The target was the bleomycin resistance protein from Actinomycetes.

Target sequence: MDEEAIPVLRVADAAAAVRWYARLGFAAQWEHRFEPGLPAFVEVARGRVRLFLSEHAGDARPDTLVYLRVTDVDAVAAEFGVRVGEVPWAREVELRDPDGNRLRVGTPSG

Starting nanobody (VHH), numbered sequentially along the chain: EVQLVESGGGLVKPGGSLRLSCAASGFTVSKGFMAWFRQAPGKEREFVSAIYFYGSTYYADSVKGRFTISRDNAKNSLYLQMNSLRAEDTAVYYCAADLLDDGGGPVRPFKTYWGQGTLVTVSS

In silico complex, binder last:
Amino acid sequence: MDEEAIPVLRVADAAAAVRWYARLGFAAQWEHRFEPGLPAFVEVARGRVRLFLSEHAGDARPDTLVYLRVTDVDAVAAEFGVRVGEVPWAREVELRDPDGNRLRVGTPSG
Amino acid sequence: EVQLVESGGGLVKPGGSLRLSCAASGFTVSKGFMAWFRQAPGKEREFVSAIYFYGSTYYADSVKGRFTISRDNAKNSLYLQMNSLRAEDTAVYYCAADLLDDGGGPVRPFKTYWGQGTLVTVSS
């Protein structure tokens, strides 16, 4: 088994969040909800990168920042209609999901 | 083989208490989404309470403040402490486990396992 770190992001509406993260290439791997109206918990993945999206109040704090290293930040910028900025190690964009979580998405500079 | 066996039901007067137990085998309760459901005669099965594997608990509005769900990982069991019982709590109570299944396809499904149920009757 390969070891990995999986961020847990607080979301108010997991279905809406899954649709938003699909624009970043994430696909739901599984979703659980005990009953309509109760909190959901979802794993989404983009290749080997995984996130948990949790509606549960005790899990994640709001406004979490995650850095996502991708091979083609220009495709992400085009999808979201944002400009690519530069930092010493990468070309990157910053996105905000519907719940205020921040994604910095970068492609390392050659 | 996954099995869930409920016990602790019985006849109780309004205002009384009961403690339901659910013994799990074939999986560990900490690896499942565990819940209690109930079904009154002539009604659909309804959600009662759930415990999230990281410990958060959830209750139907009709039982909040009266029922308490808990689990004991060492005994591989789920419990429902029912206090201040009312006639409308009369039902067969079911232990349920949602376990992640290795079914085919791009999204892995959950499969729900049910116990046989234990009858709770609240009557004067």

All the structures and binding effects described here were computed, and none were measured.

The first mutant combined A35→I, A50→I and F110→H. Binder A35 in CDR1 and A50 in CDR2 had both sat against target F34, while F110 in CDR3 had covered target W30, E31 and H32. This variant was predicted to bind far less avidly than the starting sequence, which remained the working design. It could not be placed reliably on the target. The isoleucines may have crowded target F34, or histidine may have been too polar a substitute for phenylalanine.

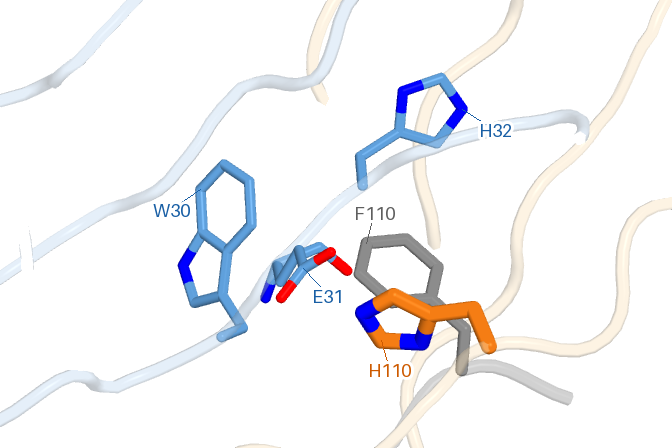
Binder F110→H beside target W30, E31 and H32, with the old side chain gray, the new one orange and target residues blue. Each close-up shows one of several predicted models, with close polar atoms joined by dashes; a bond that most other predictions lack is treated as absent in the text.

Next came Y52→A, Y58→F and D98→H. In CDR2, Y52 had touched target F41, H56 and D59, hydrogen-bonding to D59, and Y58 had touched target P39 and hydrogen-bonded to H56. In CDR3, D98 had hydrogen-bonded to target H32. The set was predicted to improve binding, and all three replacements entered the working design. A52 had no stable contact, F58 lay against target F34 and H56, and H98 kept the bond to target H32 while also reaching F34. Binder F47 picked up target F34 too, and binder F33 and F53 gained target W30. Extra packing around these aromatic rings may have outweighed the lost hydrogen bonds, though no single replacement could be credited.

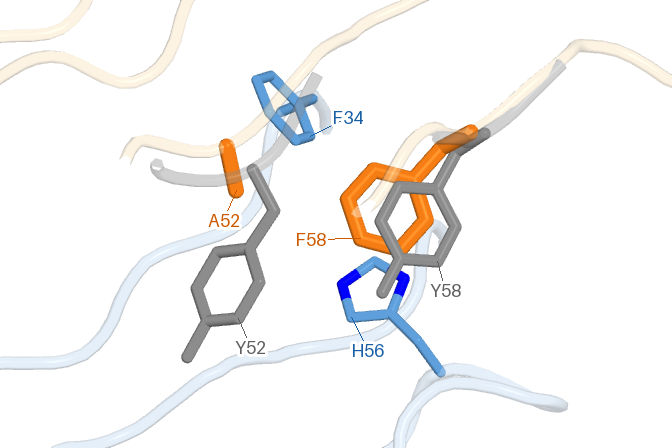
Binder Y58→F and Y52→A near target F34 and H56, with the old binder laid onto the new pose.

A35→W, F53→I and R108→L were then tried together. A35 had touched target F34, F53 in CDR2 had rested on target W30 and F52, and R108 in CDR3 had made a backbone-to-backbone hydrogen bond with target Q29. After these replacements, the nanobody was expected to bind far more loosely, and they were dropped. No trustworthy pose emerged to explain why. As with isoleucine earlier, too much bulk at binder position 35 was one possibility.

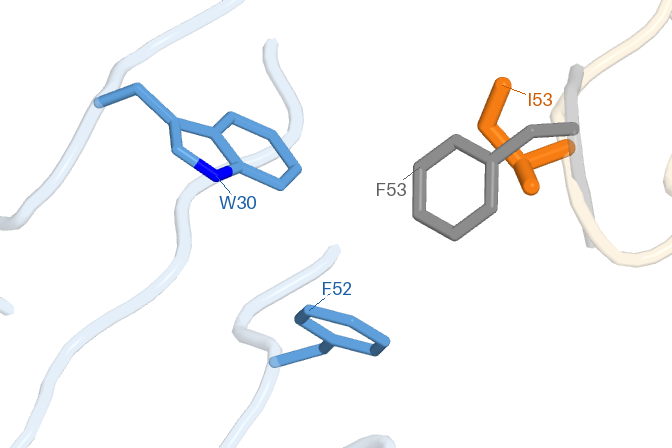
Binder F53→I near target W30 and F52, with the mutant laid onto the earlier design's pose.

Another mutant carried F33→Y, F58→T and L100→Y. F33 in CDR1 had nestled among target W30, H32 and F34, F58 had met target F34 and H56, and L100 in CDR3 had leaned on target W30. The combination appeared highly detrimental to predicted binding and was set aside. Y100 added a hydrogen bond to target W30, but Y33 lost that tryptophan and T58 only grazed target P39. Binder F47 and A50 also came away from target F34. The new polar contact apparently could not make up for so much lost nonpolar packing.

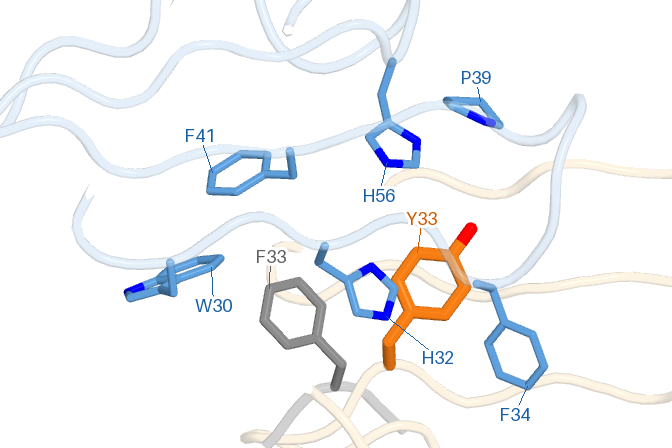
Binder F33→Y among target W30, H32, F34, P39, F41 and H56.

L100→P was tested alone, replacing the leucine that lay against target W30. It was predicted to make the nanobody a much looser binder than the working design, so leucine stayed. P100 held no lasting contact with the target. Losing the packing on the tryptophan was the simplest explanation, although proline also restricts the backbone and could have disturbed the shape of CDR3.

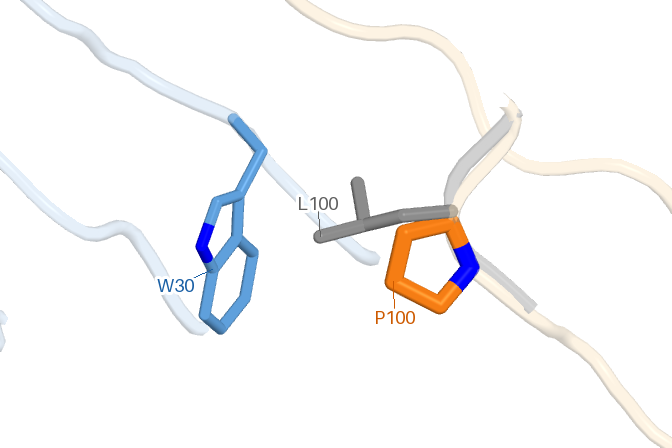
Binder L100→P next to target W30.

F58→L was paired with G104→S. F58 had contacted target F34 and H56, whereas G104 in CDR3 had no regular partner. The predicted affinity of this pair exceeded that of the working design, and both replacements were kept. L58 settled against target L38 and P39, a nonpolar stretch of loop that plausibly suited a branched aliphatic side chain. S104 still made no stable contact, but an effect on loop shape could not be excluded, so the gain belonged to the pair.

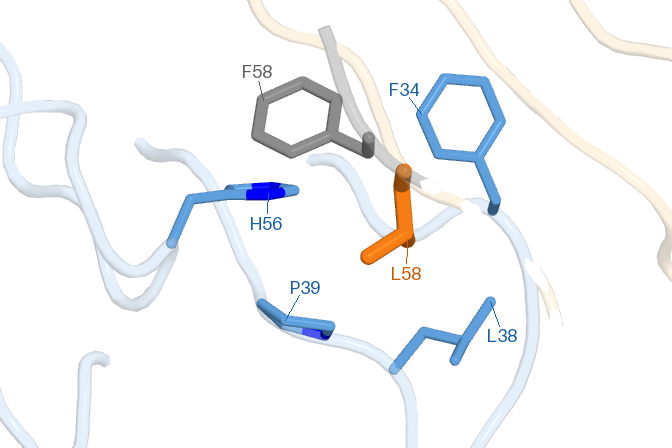
Binder F58→L with target F34, L38, P39 and H56.

The next mutant brought together M34→I, H98→Q and R108→I. Binder M34 had only brushed target F34, H98 had hydrogen-bonded to target H32 and packed against H32 and F34, and R108 had bonded to the backbone of target Q29. This variant was expected to bind less avidly than the working design and was not kept. Both hydrogen bonds survived and I34 remained peripheral, but Q98 no longer reached target F34. Binder F53 also lost target W30 and F52, and binder Y54 its bond to target D59. These losses may have outweighed new contacts with target V8, F41 and H56.

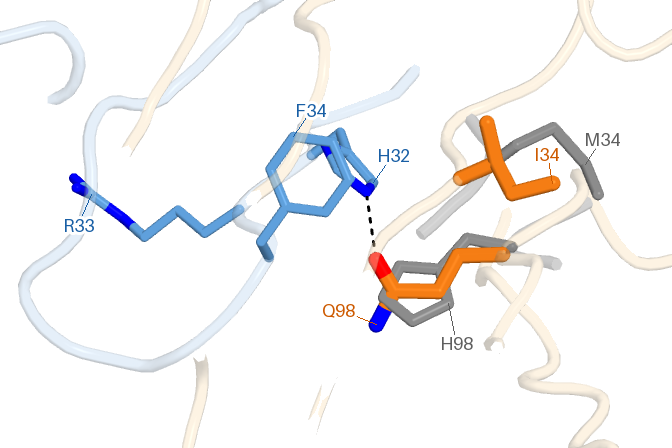
Binder H98→Q and M34→I beside target H32, R33 and F34.

A35→E changed only the small binder residue tucked against target F34. It was predicted to impair binding, and alanine was retained. The glutamate still touched target F34, but it lay close to the target's own E35, bringing negative charges together. Despite some new packing elsewhere, binder H98 lost its hydrogen bond to target H32, and binder F47 lost target F34. Charge repulsion, perhaps with some crowding, was the likely cause.

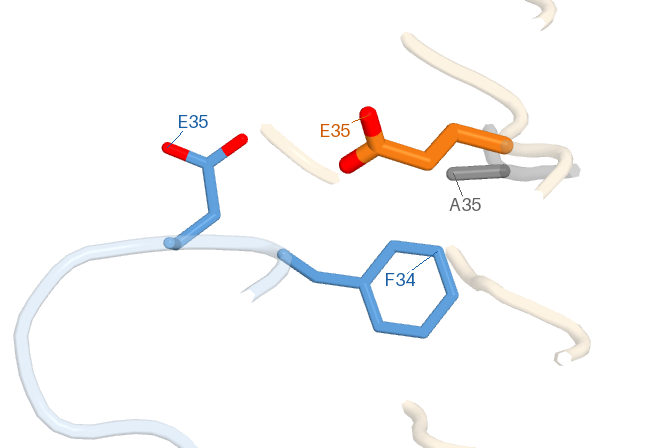
Binder A35→E near target F34 and E35.

L58→W and L100→F exchanged two leucines for aromatic residues. L58 had rested on target L38 and P39, and L100 on target W30. With both in place, the nanobody was predicted to bind much more loosely, so neither was carried forward. W58 shifted to target F34, H56 and D59, while F100 stayed on target W30. Although binder F37 and V107 gained contacts, binder F47, F53 and Y54 lost their packing with target F34, F41 and D59, respectively. The larger rings may have pushed their neighbours out of position.

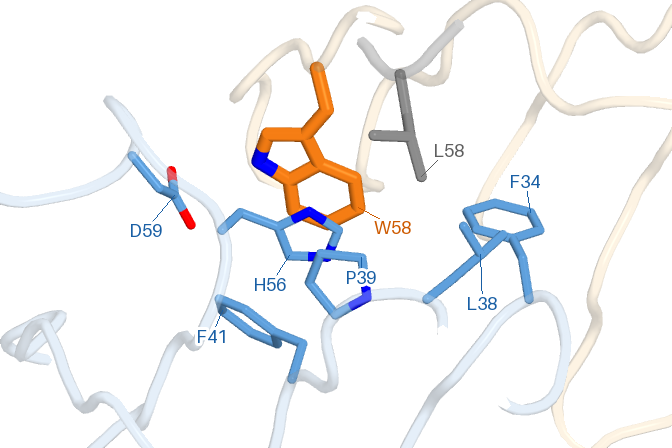
Binder L58→W among target F34, L38, P39, F41, H56 and D59.

L100→F was also tried with R108→N, altering the leucine on target W30 and the arginine whose backbone paired with target Q29. In the modelling, this pair appeared strongly detrimental to binding, and it was discarded. F100 still met target W30, now joined by binder P109, but N108 had no steady hold on the target. Binder F53 lost target F41 and F52, and binder Y54 its bond to target D59. Phenylalanine at 100 was a reasonable suspect, since both mutants containing it fared badly, but it was never tested alone.

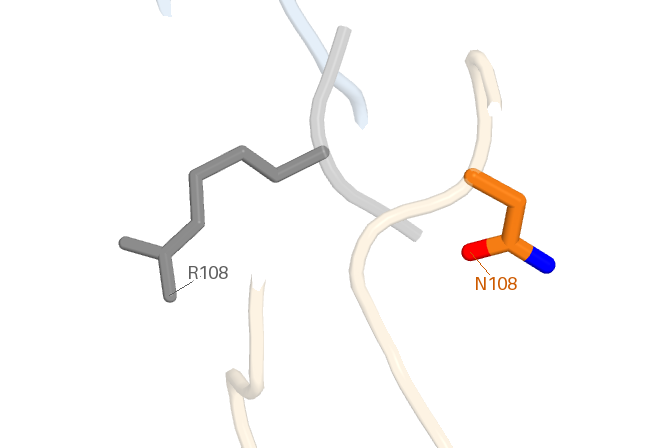
Binder R108→N, with the old binder laid onto the new pose and no target residue near enough to draw.

H98→S removed the ring that had touched target H32 and F34 and hydrogen-bonded to H32. It was expected to make the nanobody a looser binder, so the working design kept histidine. Serine preserved the same partners and the hydrogen bond, leaving no obvious local explanation. Other contacts were reshuffled, with binder F47, F53 and L58 losing target F34, F41 and L38, respectively. Histidine may simply have filled the space more completely.

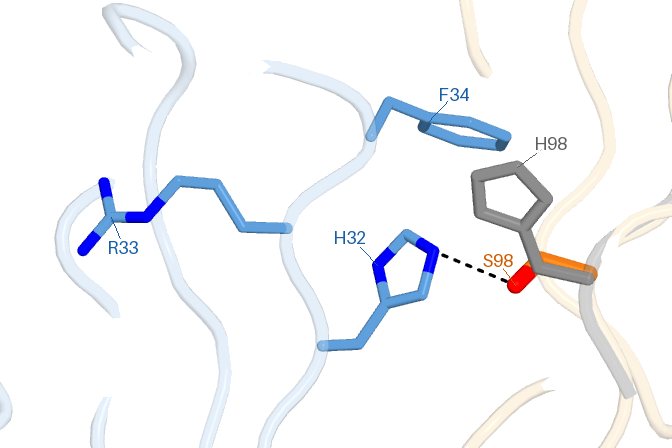
Binder H98→S beside target H32, R33 and F34.

Y54→L replaced a CDR2 tyrosine that had lain against target F41 and D59 and hydrogen-bonded to D59. The computed affinity surpassed that of the working design, and L54 was carried forward. Leucine gave up the hydrogen bond but kept both neighbours and added target V8. Binder F33, F37 and A52 gained target F41, E35 and H56, respectively, while binder F53 left target W30. Leucine probably fitted the hydrophobic strand surface at target V8 and F41 better, and a hydrogen bond that competes with water can be worth little.

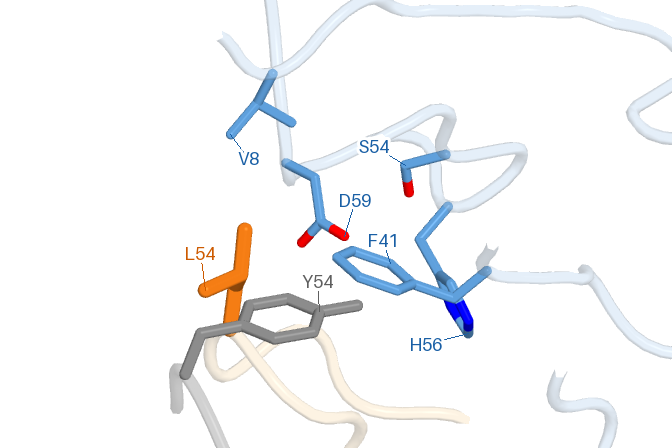
Binder Y54→L with target V8, F41, S54, H56 and D59.

F33→Y was then combined with V107→L. By now F33 touched target W30, H32, F34 and F41, while V107 in CDR3 only skimmed target A28, Q29 and W30. The variant was predicted to bind less avidly than the working design and was left behind. L107 packed more fully against that stretch, but Y33 lost target W30 and F41, and binder A35 and F47 lost target F34. Both mutants with Y33 had shed its contact with target W30, suggesting that the hydroxyl sat poorly in this aromatic cluster, though neither isolated it.

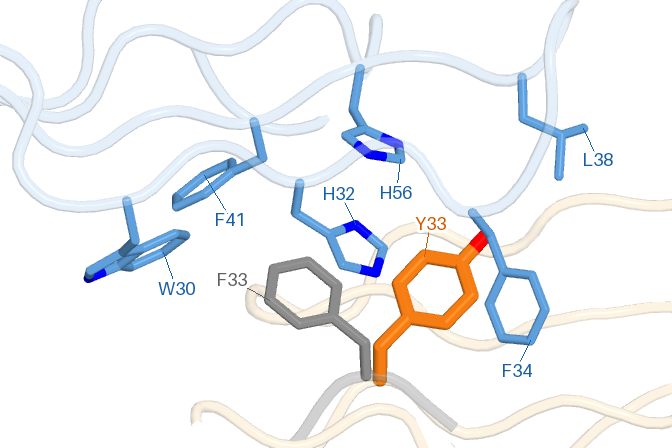
Binder F33→Y among target W30, H32, F34, L38, F41 and H56.

F53→M exchanged the ring lying on target F41 and F52 for a flexible nonpolar chain. It made little difference to predicted binding, and the working design kept phenylalanine. M53 retained those partners and also reached target W30. This suggested that hydrophobic bulk could serve here without a ring, and that an added contact need not raise predicted affinity.

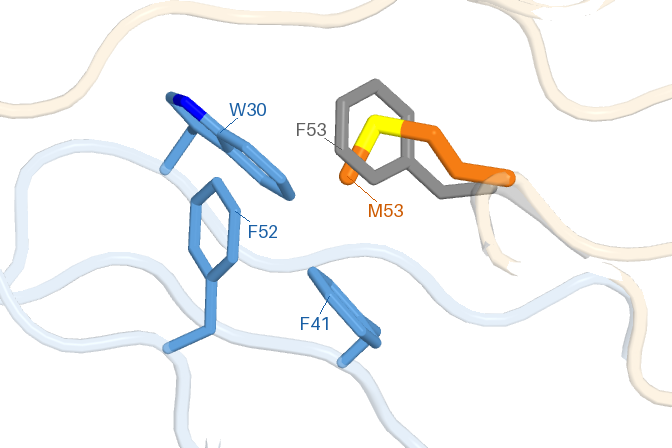
Binder F53→M near target W30, F41 and F52.

S56→F and P106→Y followed. S56 in CDR2 had touched target H56 and hydrogen-bonded to D59, while P106 in CDR3 had made glancing contact with target A28 and Q29. After these replacements, the nanobody was predicted to bind more loosely, and neither was adopted. F56 lay against target H56 and G58 without the bond to D59, and Y106 found no consistent partner. The cost could have come from losing the serine hydroxyl, the proline's restraint on the loop, or both.

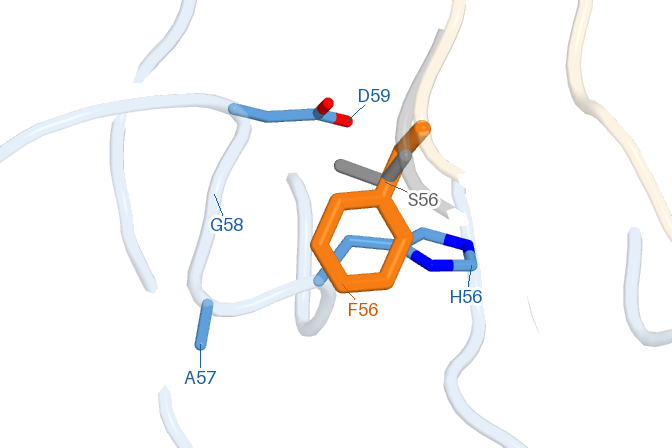
Binder S56→F beside target H56, A57, G58 and D59.

Another mutant combined F33→N, L54→Y and R108→N. F33 had contacted target W30, H32, F34 and F41, L54 had met target V8, F41 and D59, and R108 had paired with the backbone of target Q29. The set appeared severely detrimental to predicted binding and was rejected. Its placement on the target was too uncertain to read contacts from. Putting a small polar residue into the aromatic cluster while undoing the earlier gain at 54 offered a plausible explanation.

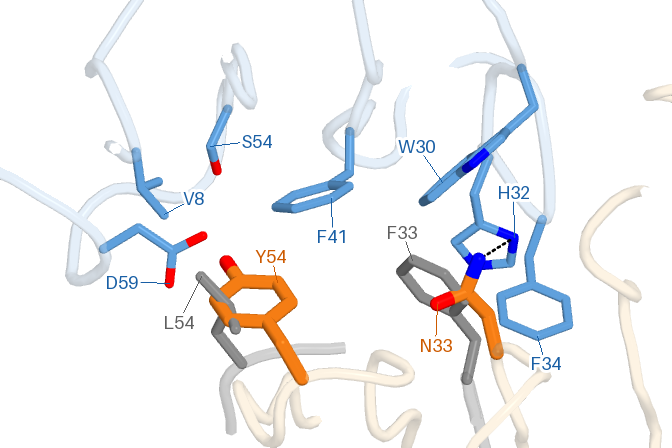
Binder L54→Y and F33→N with target V8, W30, H32, F34, F41, S54 and D59.

L54→V and H98→A shortened two side chains. L54 had reached target V8, F41 and D59, and H98 had touched target H32 and F34, hydrogen-bonding to H32. Together they were predicted to make the nanobody a far looser binder than the working design, which stayed unchanged. V54 met target F41 and F52 but missed V8 and D59, and A98 kept its neighbours without the hydrogen bond. Binder F47 also lost target F34 and E35. Shorter reach and the missing bond could both have contributed.

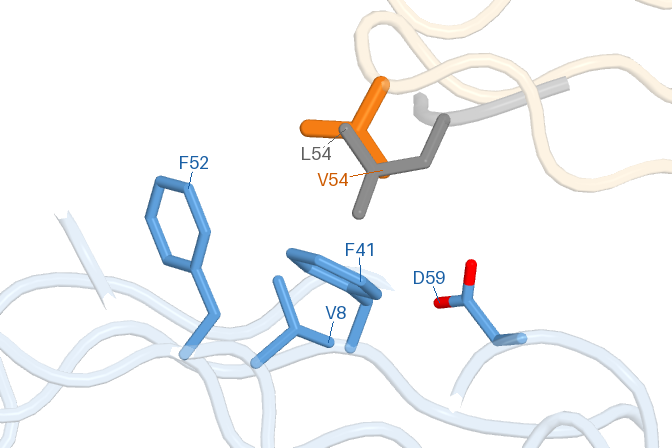
Binder L54→V near target V8, F41, F52 and D59.

The best design overall carried Y52→A, Y54→L, Y58→L, D98→H and G104→S. It was predicted to bind far better than the starting nanobody, with a confidently modelled interface.

Final sequence: EVQLVESGGGLVKPGGSLRLSCAASGFTVSKGFMAWFRQAPGKEREFVSAIAFLGSTLYADSVKGRFTISRDNAKNSLYLQMNSLRAEDTAVYYCAAHLLDDGSGPVRPFKTYWGQGTLVTVSS

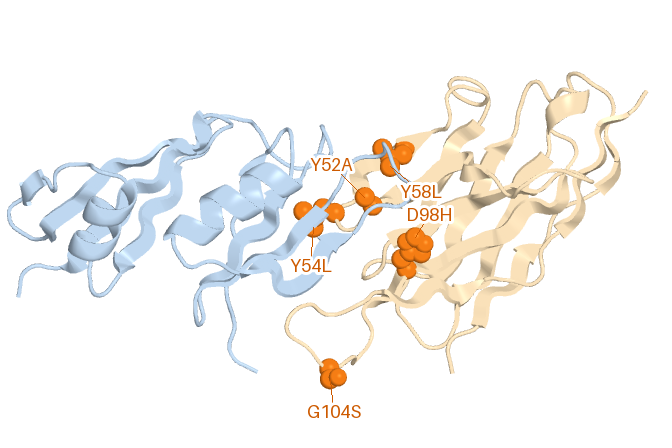
The whole final complex, with the target pale blue, the binder pale orange and side chains that differ from the start as orange spheres.

The predictions favored a snug, largely nonpolar binder surface over target W30, H32, F34 and F41. Binder F33 spanned that cluster, with L100 and F110 on target W30, and F47 and the small A35 and A50 around target F34. Histidine did best at binder position 98, combining ring packing with a hydrogen bond to target H32. In CDR2, the favored pattern was leucine at 54 against target V8 and F41, phenylalanine or methionine at 53 against target F41 and F52, and leucine at 58 beside target F34, P39 and H56. Further hydrogen bonds ran from binder S56 to target D59 and from the backbone of binder R108 to target Q29.

The clearest things to avoid in the binder, each tested alone, were glutamate at 35 near target E35, proline at 100, serine at 98 and tyrosine in place of leucine at 54. Bulk at 35 or 50, more polar residues at 33, tryptophan or threonine at 58 and aromatic rings at 100 were also disfavored, but only in combinations, so those warnings were less certain.